Design review of a minibinder for a Clostridium MarR family regulator

The binder covers a mostly helical surface of a Clostridium MarR family winged helix-turn-helix transcriptional regulator, where hydrophobic side chains lie among polar groups and lysines. All structures and outcomes here are computed, and none is measured at the bench.

Target sequence: MNKNLICELFDDIFSVMPVFSKIILNVGDKVLKENGIAVAHIKVIYMVKRYKKINITDLGKALSSPKSNVTSWTNKLVKMGFVQRVFDEKDRRVIYIKLTDKGEAFFQFYEEALRKSFEEKLWKLSDEDLKLFKDTLDNMRKLVDKIK

Starting minibinder, 94 residues: SQEEKDEEWKENMLEYFKPFDLFEGVKILKALKDHAKDQGDKNKLKVLKRIAKQYLKDAKEMNEKEGDEDEKKVNEKYIKEAEKVLKELEELAK

The two are predicted to dock like this:
């Protein structure tokens, strides 16, 4: 068993991955600040969009976050008009969260800004660097499959 | 070399440790503290102390500007948890 390598990987994960994410997706902070929201709120919007509608309990599981956090983030998004609460037709005790038209439009704007930033950064890479990037992602996927 | 890796780790952590939300930030700080403690690595504990100090400064400044009262209360909870982590780091880094 290679305990020293495992310890190095633990350190590397927290020092390398945030740097990579910041360099590649840099534009996100500006868009969010200009709209008065944080990354936590955009993660809520993404999950609500992905599931089309979702209750708070399942949203907490999807985000790996305590219910109190998810409730507070959702409340702010409701106040901003990005999401709305809807009652289940068969059981009014069940409340789902759905995107509004405003929330959908905002997410599309944010997603487009991220895509443009990503493309801008990749244009700076050589063909060899792009192959390295692709191989790196492929290797990460293989490792994730083994960990599952 | 190991010395080059240690210096890169230190520089990256000091420059780029900006967790996406306060819950995640506290969780990561605790995990890094426990890891460095288990390694007996005083130098990493000292770096983590500096990171925790800057993290708390940034979190408090952000929360002072937060207009949503419910988020402000949730954030205060995590700020207090981060203060506990800093206190532990101050003891461990001695």
């Amino acid at each position: 068993m290679n305990k020293n390598l495992i310890c190095e990987l633990f350190d590397d994960i927290f020092s390398v991955m945030p740097v990579f994410s910041k360099i590649i997706l840099n534009v996100g902070d500006k868009v969010l600040k200009e709209n008065g929201i944080a990354v936590a709120h955009i993660k809520v919007i993404y999950m609500v969009k992905r599931y089309k509608k979702i209750n708070i309990t399942d949203l907490g599981k999807a985000l790996s976050s305590p219910k109190s956090n998810v409730t507070s983030w959702t409340n702010k998004l409701v106040k901003m008009g990005f999401v709305q609460r809807v009652f289940d037709e068969k059981d009014r005790r069940v409340i789902y969260i759905k995107l509004t038209d405003k929330g959908e439009a905002f997410f599309q704007f944010y997603e487009e800004a991220l895509r443009k930033s990503f493309e801008e950064k990749l244009w700076k890479l050589s063909d060899e660097d792009l192959k390295l990037f692709k191989d790196t992602l492929d290797n990460m996927r293989k490792l994730v499959d083994k960990i599952k | 070399s190991q010395e080059e890796k240690d210096e890169e780790w230190k520089e990256n952590m000091l420059e780029y440790f900006k967790p996406f939300d306060l819950f995640e930030g506290v969780k990561i700080l605790k995990a890094l503290k426990d890891h460095a403690k288990d390694q007996g690595d005083k130098n990493k504990l000292k770096v983590l102390k500096r990171i925790a100090k800057q993290y708390l400064k940034d979190a408090k400044e952000m929360n002072e500007k937060e207009g949503d009262e419910d988020e402000k209360k949730v954030n205060e909870k995590y700020i207090k948890e981060a203060e506990k982590v800093l206190k532990e780091l101050e003891e461990l880094a001695k």

At the start, binder helices 1 and 2 lie along the target's Cys7 to Val19 stretch. Helix 4 and the preceding loop meet target His41 and the stretch from Asn69 to Lys79.

1. E24P in helix 2 and D70S in helix 4 rank lower than the start, which remains the running best. Binder Glu24 grazes target Ser64, and Asp70 grazes target Ser72 and Asn75. The candidate cannot be placed reliably, so its contacts are unknown. Proline may disturb the helix, but neither substitution is tested alone.

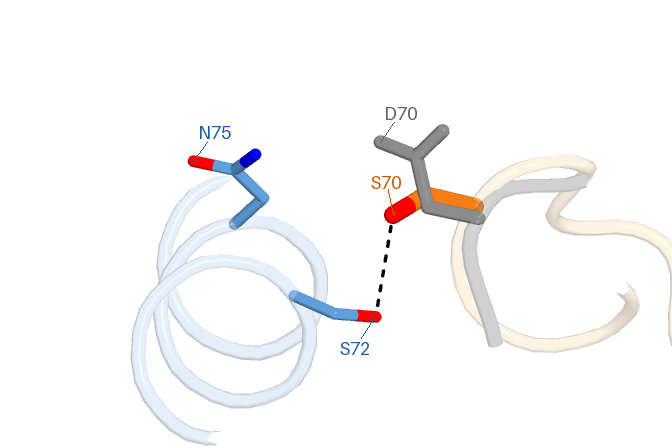
D70S near target Ser72 and Asn75, with the old side chain gray, the new one orange and target residues blue. Here and below, any dashes link polar atoms that lie close in one sampled model; a bond that most other predictions lack is treated as absent in the text.

2. I28T in helix 2 and V74I in helix 4 leave the ranking about level and are not kept. Threonine preserves the contact with target Phe14, while the larger isoleucine settles against target Asn69. Binder Glu71 gains a salt bridge to target Lys76, without evident net benefit.

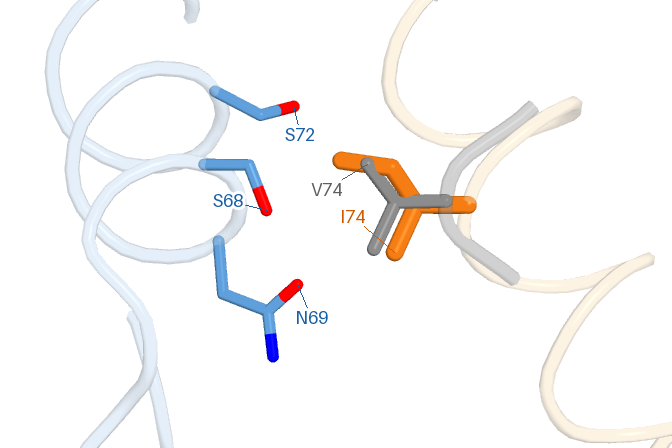
V74I beside target Ser68, Asn69 and Ser72.

3. Y16F in helix 1 is predicted to stabilize the complex and becomes the running best. The ring leaves target Val19 for Phe14, Met17 and Pro18, a hydrophobic patch that plausibly suits it better without the hydroxyl. Some packing elsewhere is lost, but binder Trp9 gains a hydrogen bond to the target's Phe14 backbone, and binder Asp21 and Glu24 form salt bridges with target Lys43.

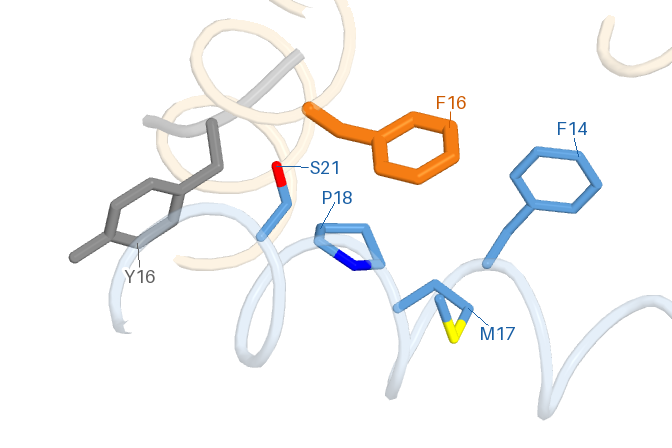
Y16F with target Phe14, Met17, Pro18 and Ser21, the old binder overlaid on the new pose.

4. H35F in helix 2 makes little predicted difference and is set aside. Phenylalanine rests against target Cys7 and Phe10 as histidine does, but cannot hydrogen-bond to target Asp11, suggesting that this bond is dispensable.

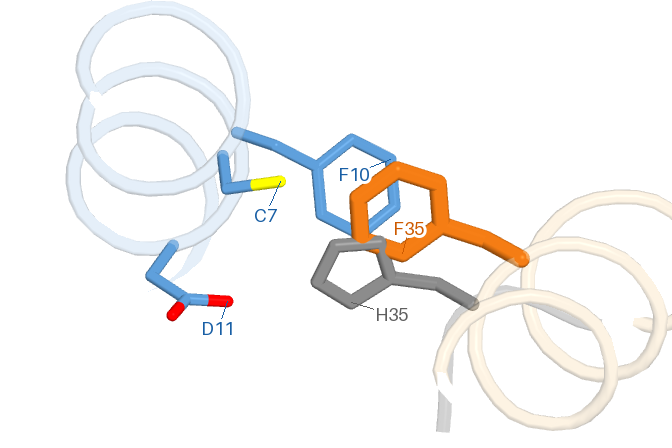
H35F beside target Cys7, Phe10 and Asp11.

5. N12W in helix 1 and H35I in helix 2 are expected to hurt and are dropped. Tryptophan turns a marginal contact into packing against target Ser15 and Pro18, while isoleucine keeps target Phe10 but loses Cys7 and Asp11. Binder Trp9 also loses its hydrogen bond. These losses may outweigh the gains, which include new contacts from binder Glu15 and Pro19.

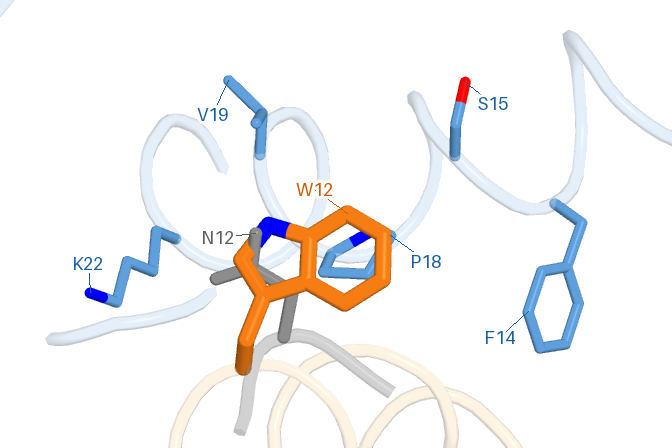
N12W among target Phe14, Ser15, Pro18, Val19 and Lys22.

6. With V74P in helix 4, the candidate ranks about the same, and the running best stands. Contact with target Asn69 fades, and salt bridges from binder Asp21 and Glu66 disappear. A new hydrogen bond between binder Asp70 and target Asn75 may partly compensate.

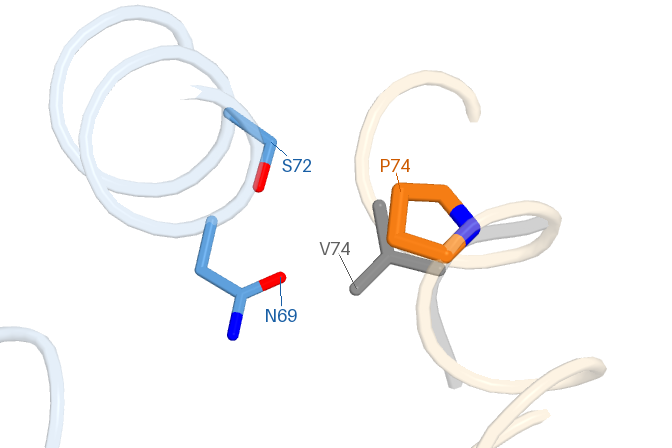
V74P next to target Asn69 and Ser72.

7. F23R in helix 2 and D68E in the loop before helix 4 rank far lower and are discarded. Beforehand, binder Phe23 lies against target Pro66, and Asp68 forms a salt bridge with target Lys79. No dependable arrangement emerges afterward. Replacing a ring with a charge may be costly, though the longer acid could also contribute.

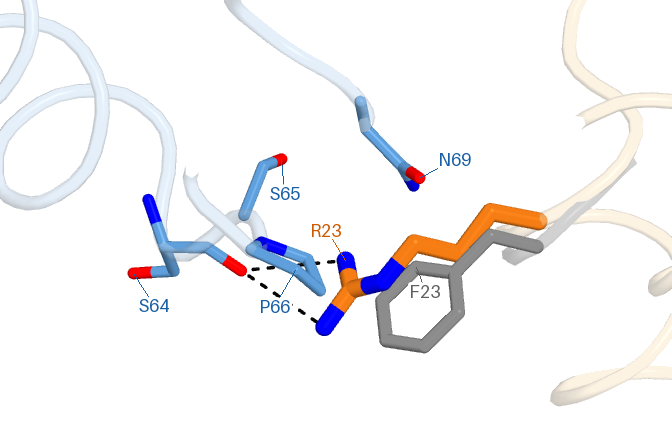
F23R near target Ser64, Ser65, Pro66 and Asn69.

8. E71F in helix 4 is expected to help and is carried forward. Glutamate's hydrogen bond to target His41 and salt bridge to Lys76 give way to packing against target Ala38, His41 and Trp73, while the backbone hydrogen bond to Ser72 remains. This partly aromatic site appears to prefer a ring to a charge. Binder Lys18 also gains a salt bridge to target Asp29.

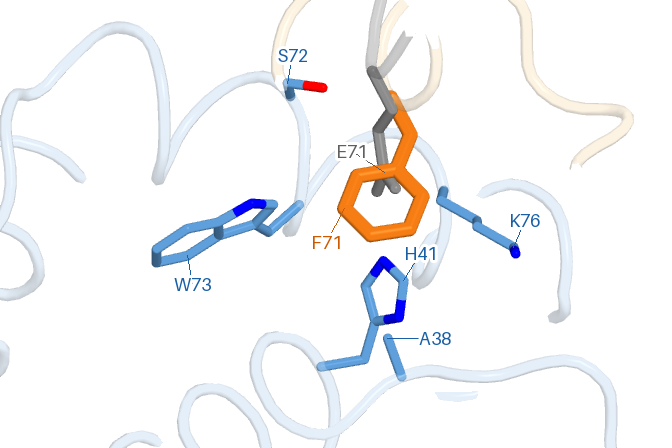
E71F among target Ala38, His41, Ser72, Trp73 and Lys76.

9. E24Q and A31L, both in helix 2, are predicted to destabilize the complex and are not kept. Glutamine reduces the salt bridge with target Lys43 to a hydrogen bond, and leucine, like alanine, only brushes target Phe10. The lost charge is a plausible cause, although the pairing leaves this unproven.

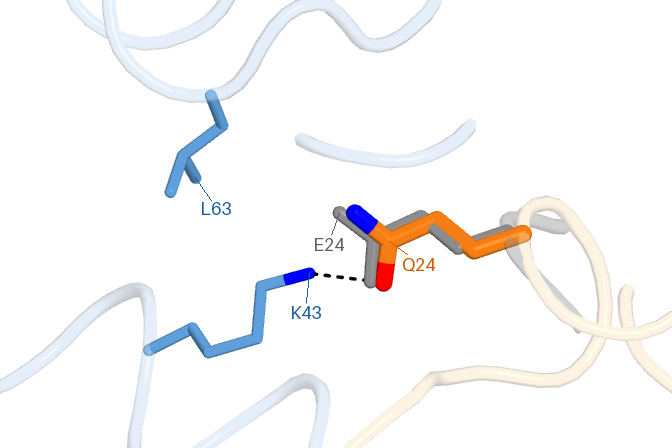
E24Q with target Lys43 and Leu63.

10. E15S and P19H, both in helix 1, rank higher and give the new running best. Serine trades contact with target Lys22 for a hydrogen bond to Asn26. Where proline hardly reaches the target, histidine hydrogen-bonds to its Ser21 and Asp29 and leans on Ser21 and Leu25. Together these gains seem to outweigh the loss of binder Lys18's salt bridge.

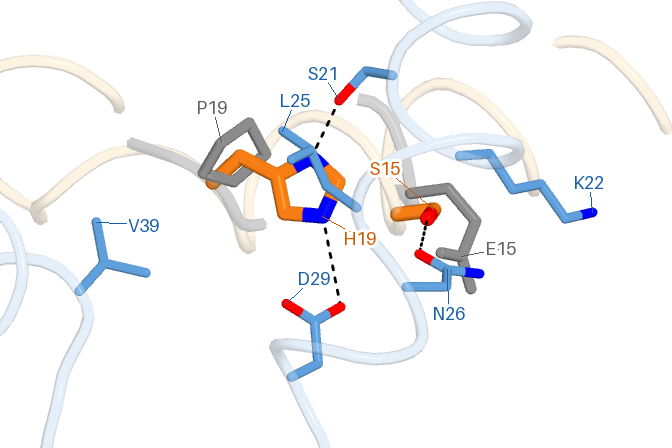
P19H and E15S with target Ser21, Lys22, Leu25, Asn26 and Asp29.

11. The candidate with I28K and L32F in helix 2 ranks lower and is dropped. Lysine gives up isoleucine's contact with target Phe14, while phenylalanine meets target Phe10 and Phe14 as leucine does. Binder Trp9, Met13 and Glu24 lose contacts, though Lys44 pairs with target Asp11. Poorer coverage of target Phe14 may explain the result.

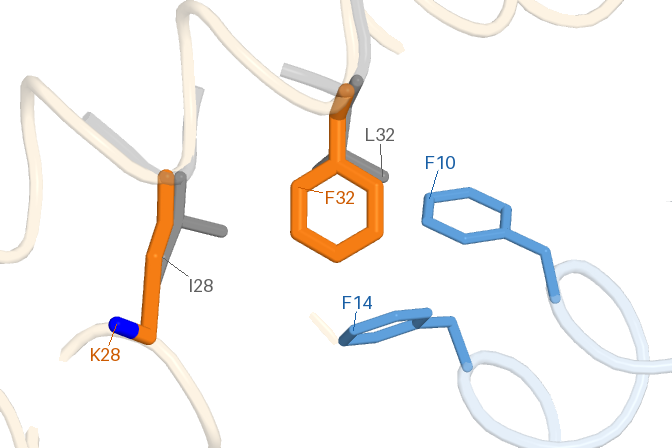
L32F and I28K beside target Phe10 and Phe14.

12. F16M in helix 1 and D70N in helix 4 are expected to hurt, so the running best stays. Methionine retains target Phe14, Pro18 and Ser21 but loses Met17, and asparagine keeps the backbone hydrogen bond to target Ser72. Either the missing ring or the missing charge could matter.

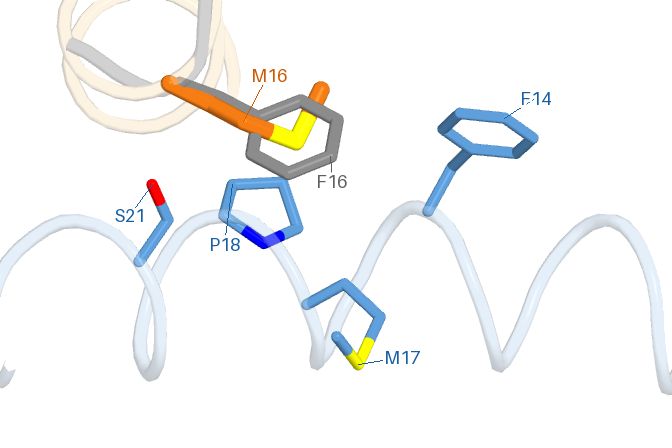
F16M against target Phe14, Met17, Pro18 and Ser21.

13. Combining S15T in helix 1 with H35Y in helix 2 is predicted to destabilize the complex, and neither is retained. Threonine touches target Lys22 instead of hydrogen-bonding to Asn26. Tyrosine still engages target Phe10 and Asp11, and swaps packing against Cys7 for a bond to its backbone. The lost Asn26 bond is one possible cause.

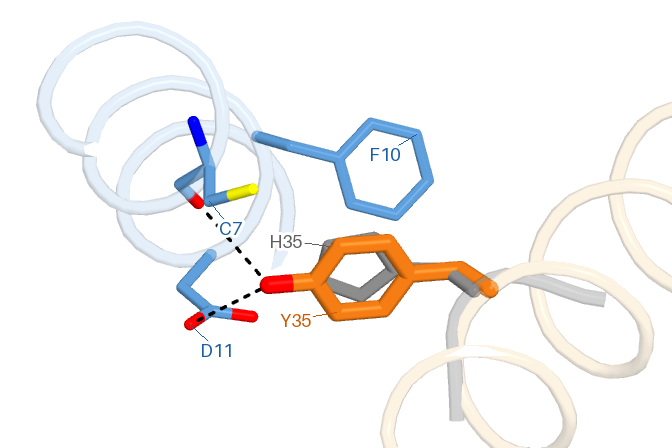
H35Y with target Cys7, Phe10 and Asp11.

14. F20H in the loop after helix 1 and D70E in helix 4 rank higher, and both are adopted. Histidine, like phenylalanine, only skims target Val39. The longer glutamate keeps the backbone bond to target Ser72, lies against Ser72 and Asn75, and hydrogen-bonds to Asn75. Binder His19 loses its packing against target Ser21. The contacts point toward glutamate's reach, but its effect is not isolated.

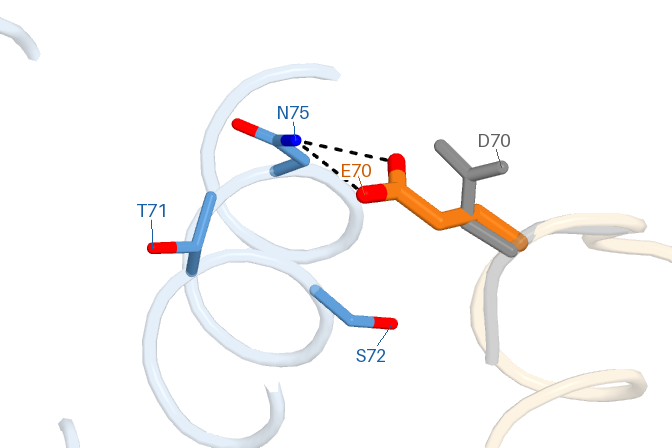
D70E beside target Thr71, Ser72 and Asn75.

15. F16I in helix 1 and F23Y in helix 2 are expected to hurt and are left out. Isoleucine holds target Pro18 but loses Phe14, Met17 and Ser21, while tyrosine preserves contact with target Ser65 and Pro66. Binder Trp9 and Ser15 lose their hydrogen bonds. The shorter, branched isoleucine probably cannot span the patch, though tyrosine may share responsibility.

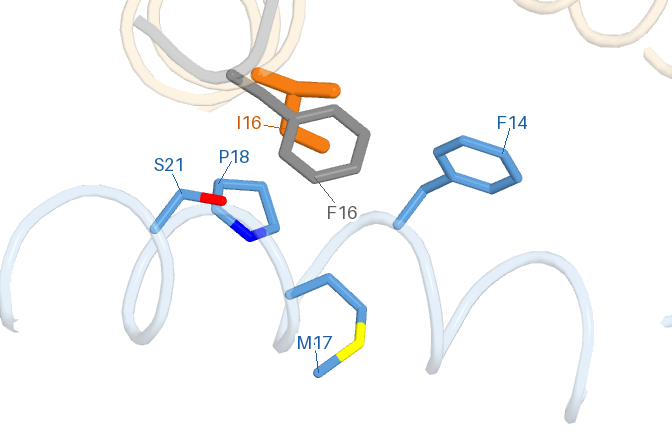
F16I with target Phe14, Met17, Pro18 and Ser21.

The best design overall is candidate 14, carrying E15S, Y16F, P19H, F20H, D70E and E71F. It ranks far higher than the start, and its interface is predicted with confidence.

Final sequence: SQEEKDEEWKENMLSFFKHHDLFEGVKILKALKDHAKDQGDKNKLKVLKRIAKQYLKDAKEMNEKEGDEEFKKVNEKYIKEAEKVLKELEELAK

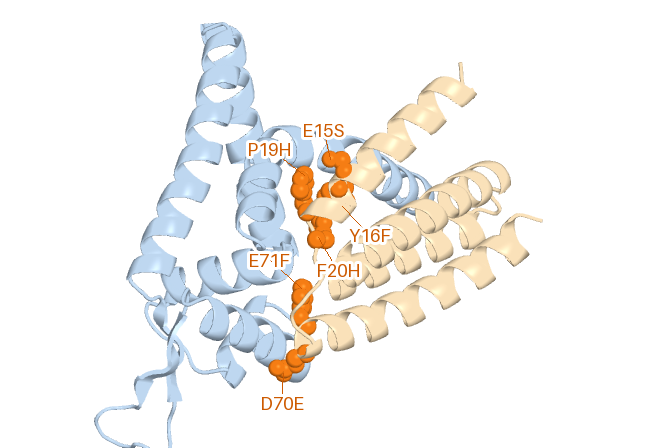
The final complex, with the target pale blue, the binder pale orange and side chains that differ from the start as orange spheres.

The predictions most clearly favor phenylalanine at binder positions 16 and 71, each tested alone. The first covers target Phe14, Met17, Pro18 and Ser21, and the second meets target Ala38, His41 and Trp73. Paired substitutions support hydrogen-bonding side chains nearby: binder Ser15 and His19 facing target Ser21, Asn26 and Asp29, and binder Glu70 reaching target Asn75. They also suggest keeping a ring at binder position 23, an acid at 24 for target Lys43, and hydrophobic cover for target Phe14 at 28 and 32. Binder positions 35 and 74 tolerate some change.

The predictions disfavor tyrosine at binder position 16. With less certainty, since each comes with another substitution, they also argue against methionine or isoleucine at 16, a positive charge at 23 or 28, and removing the acid at 24.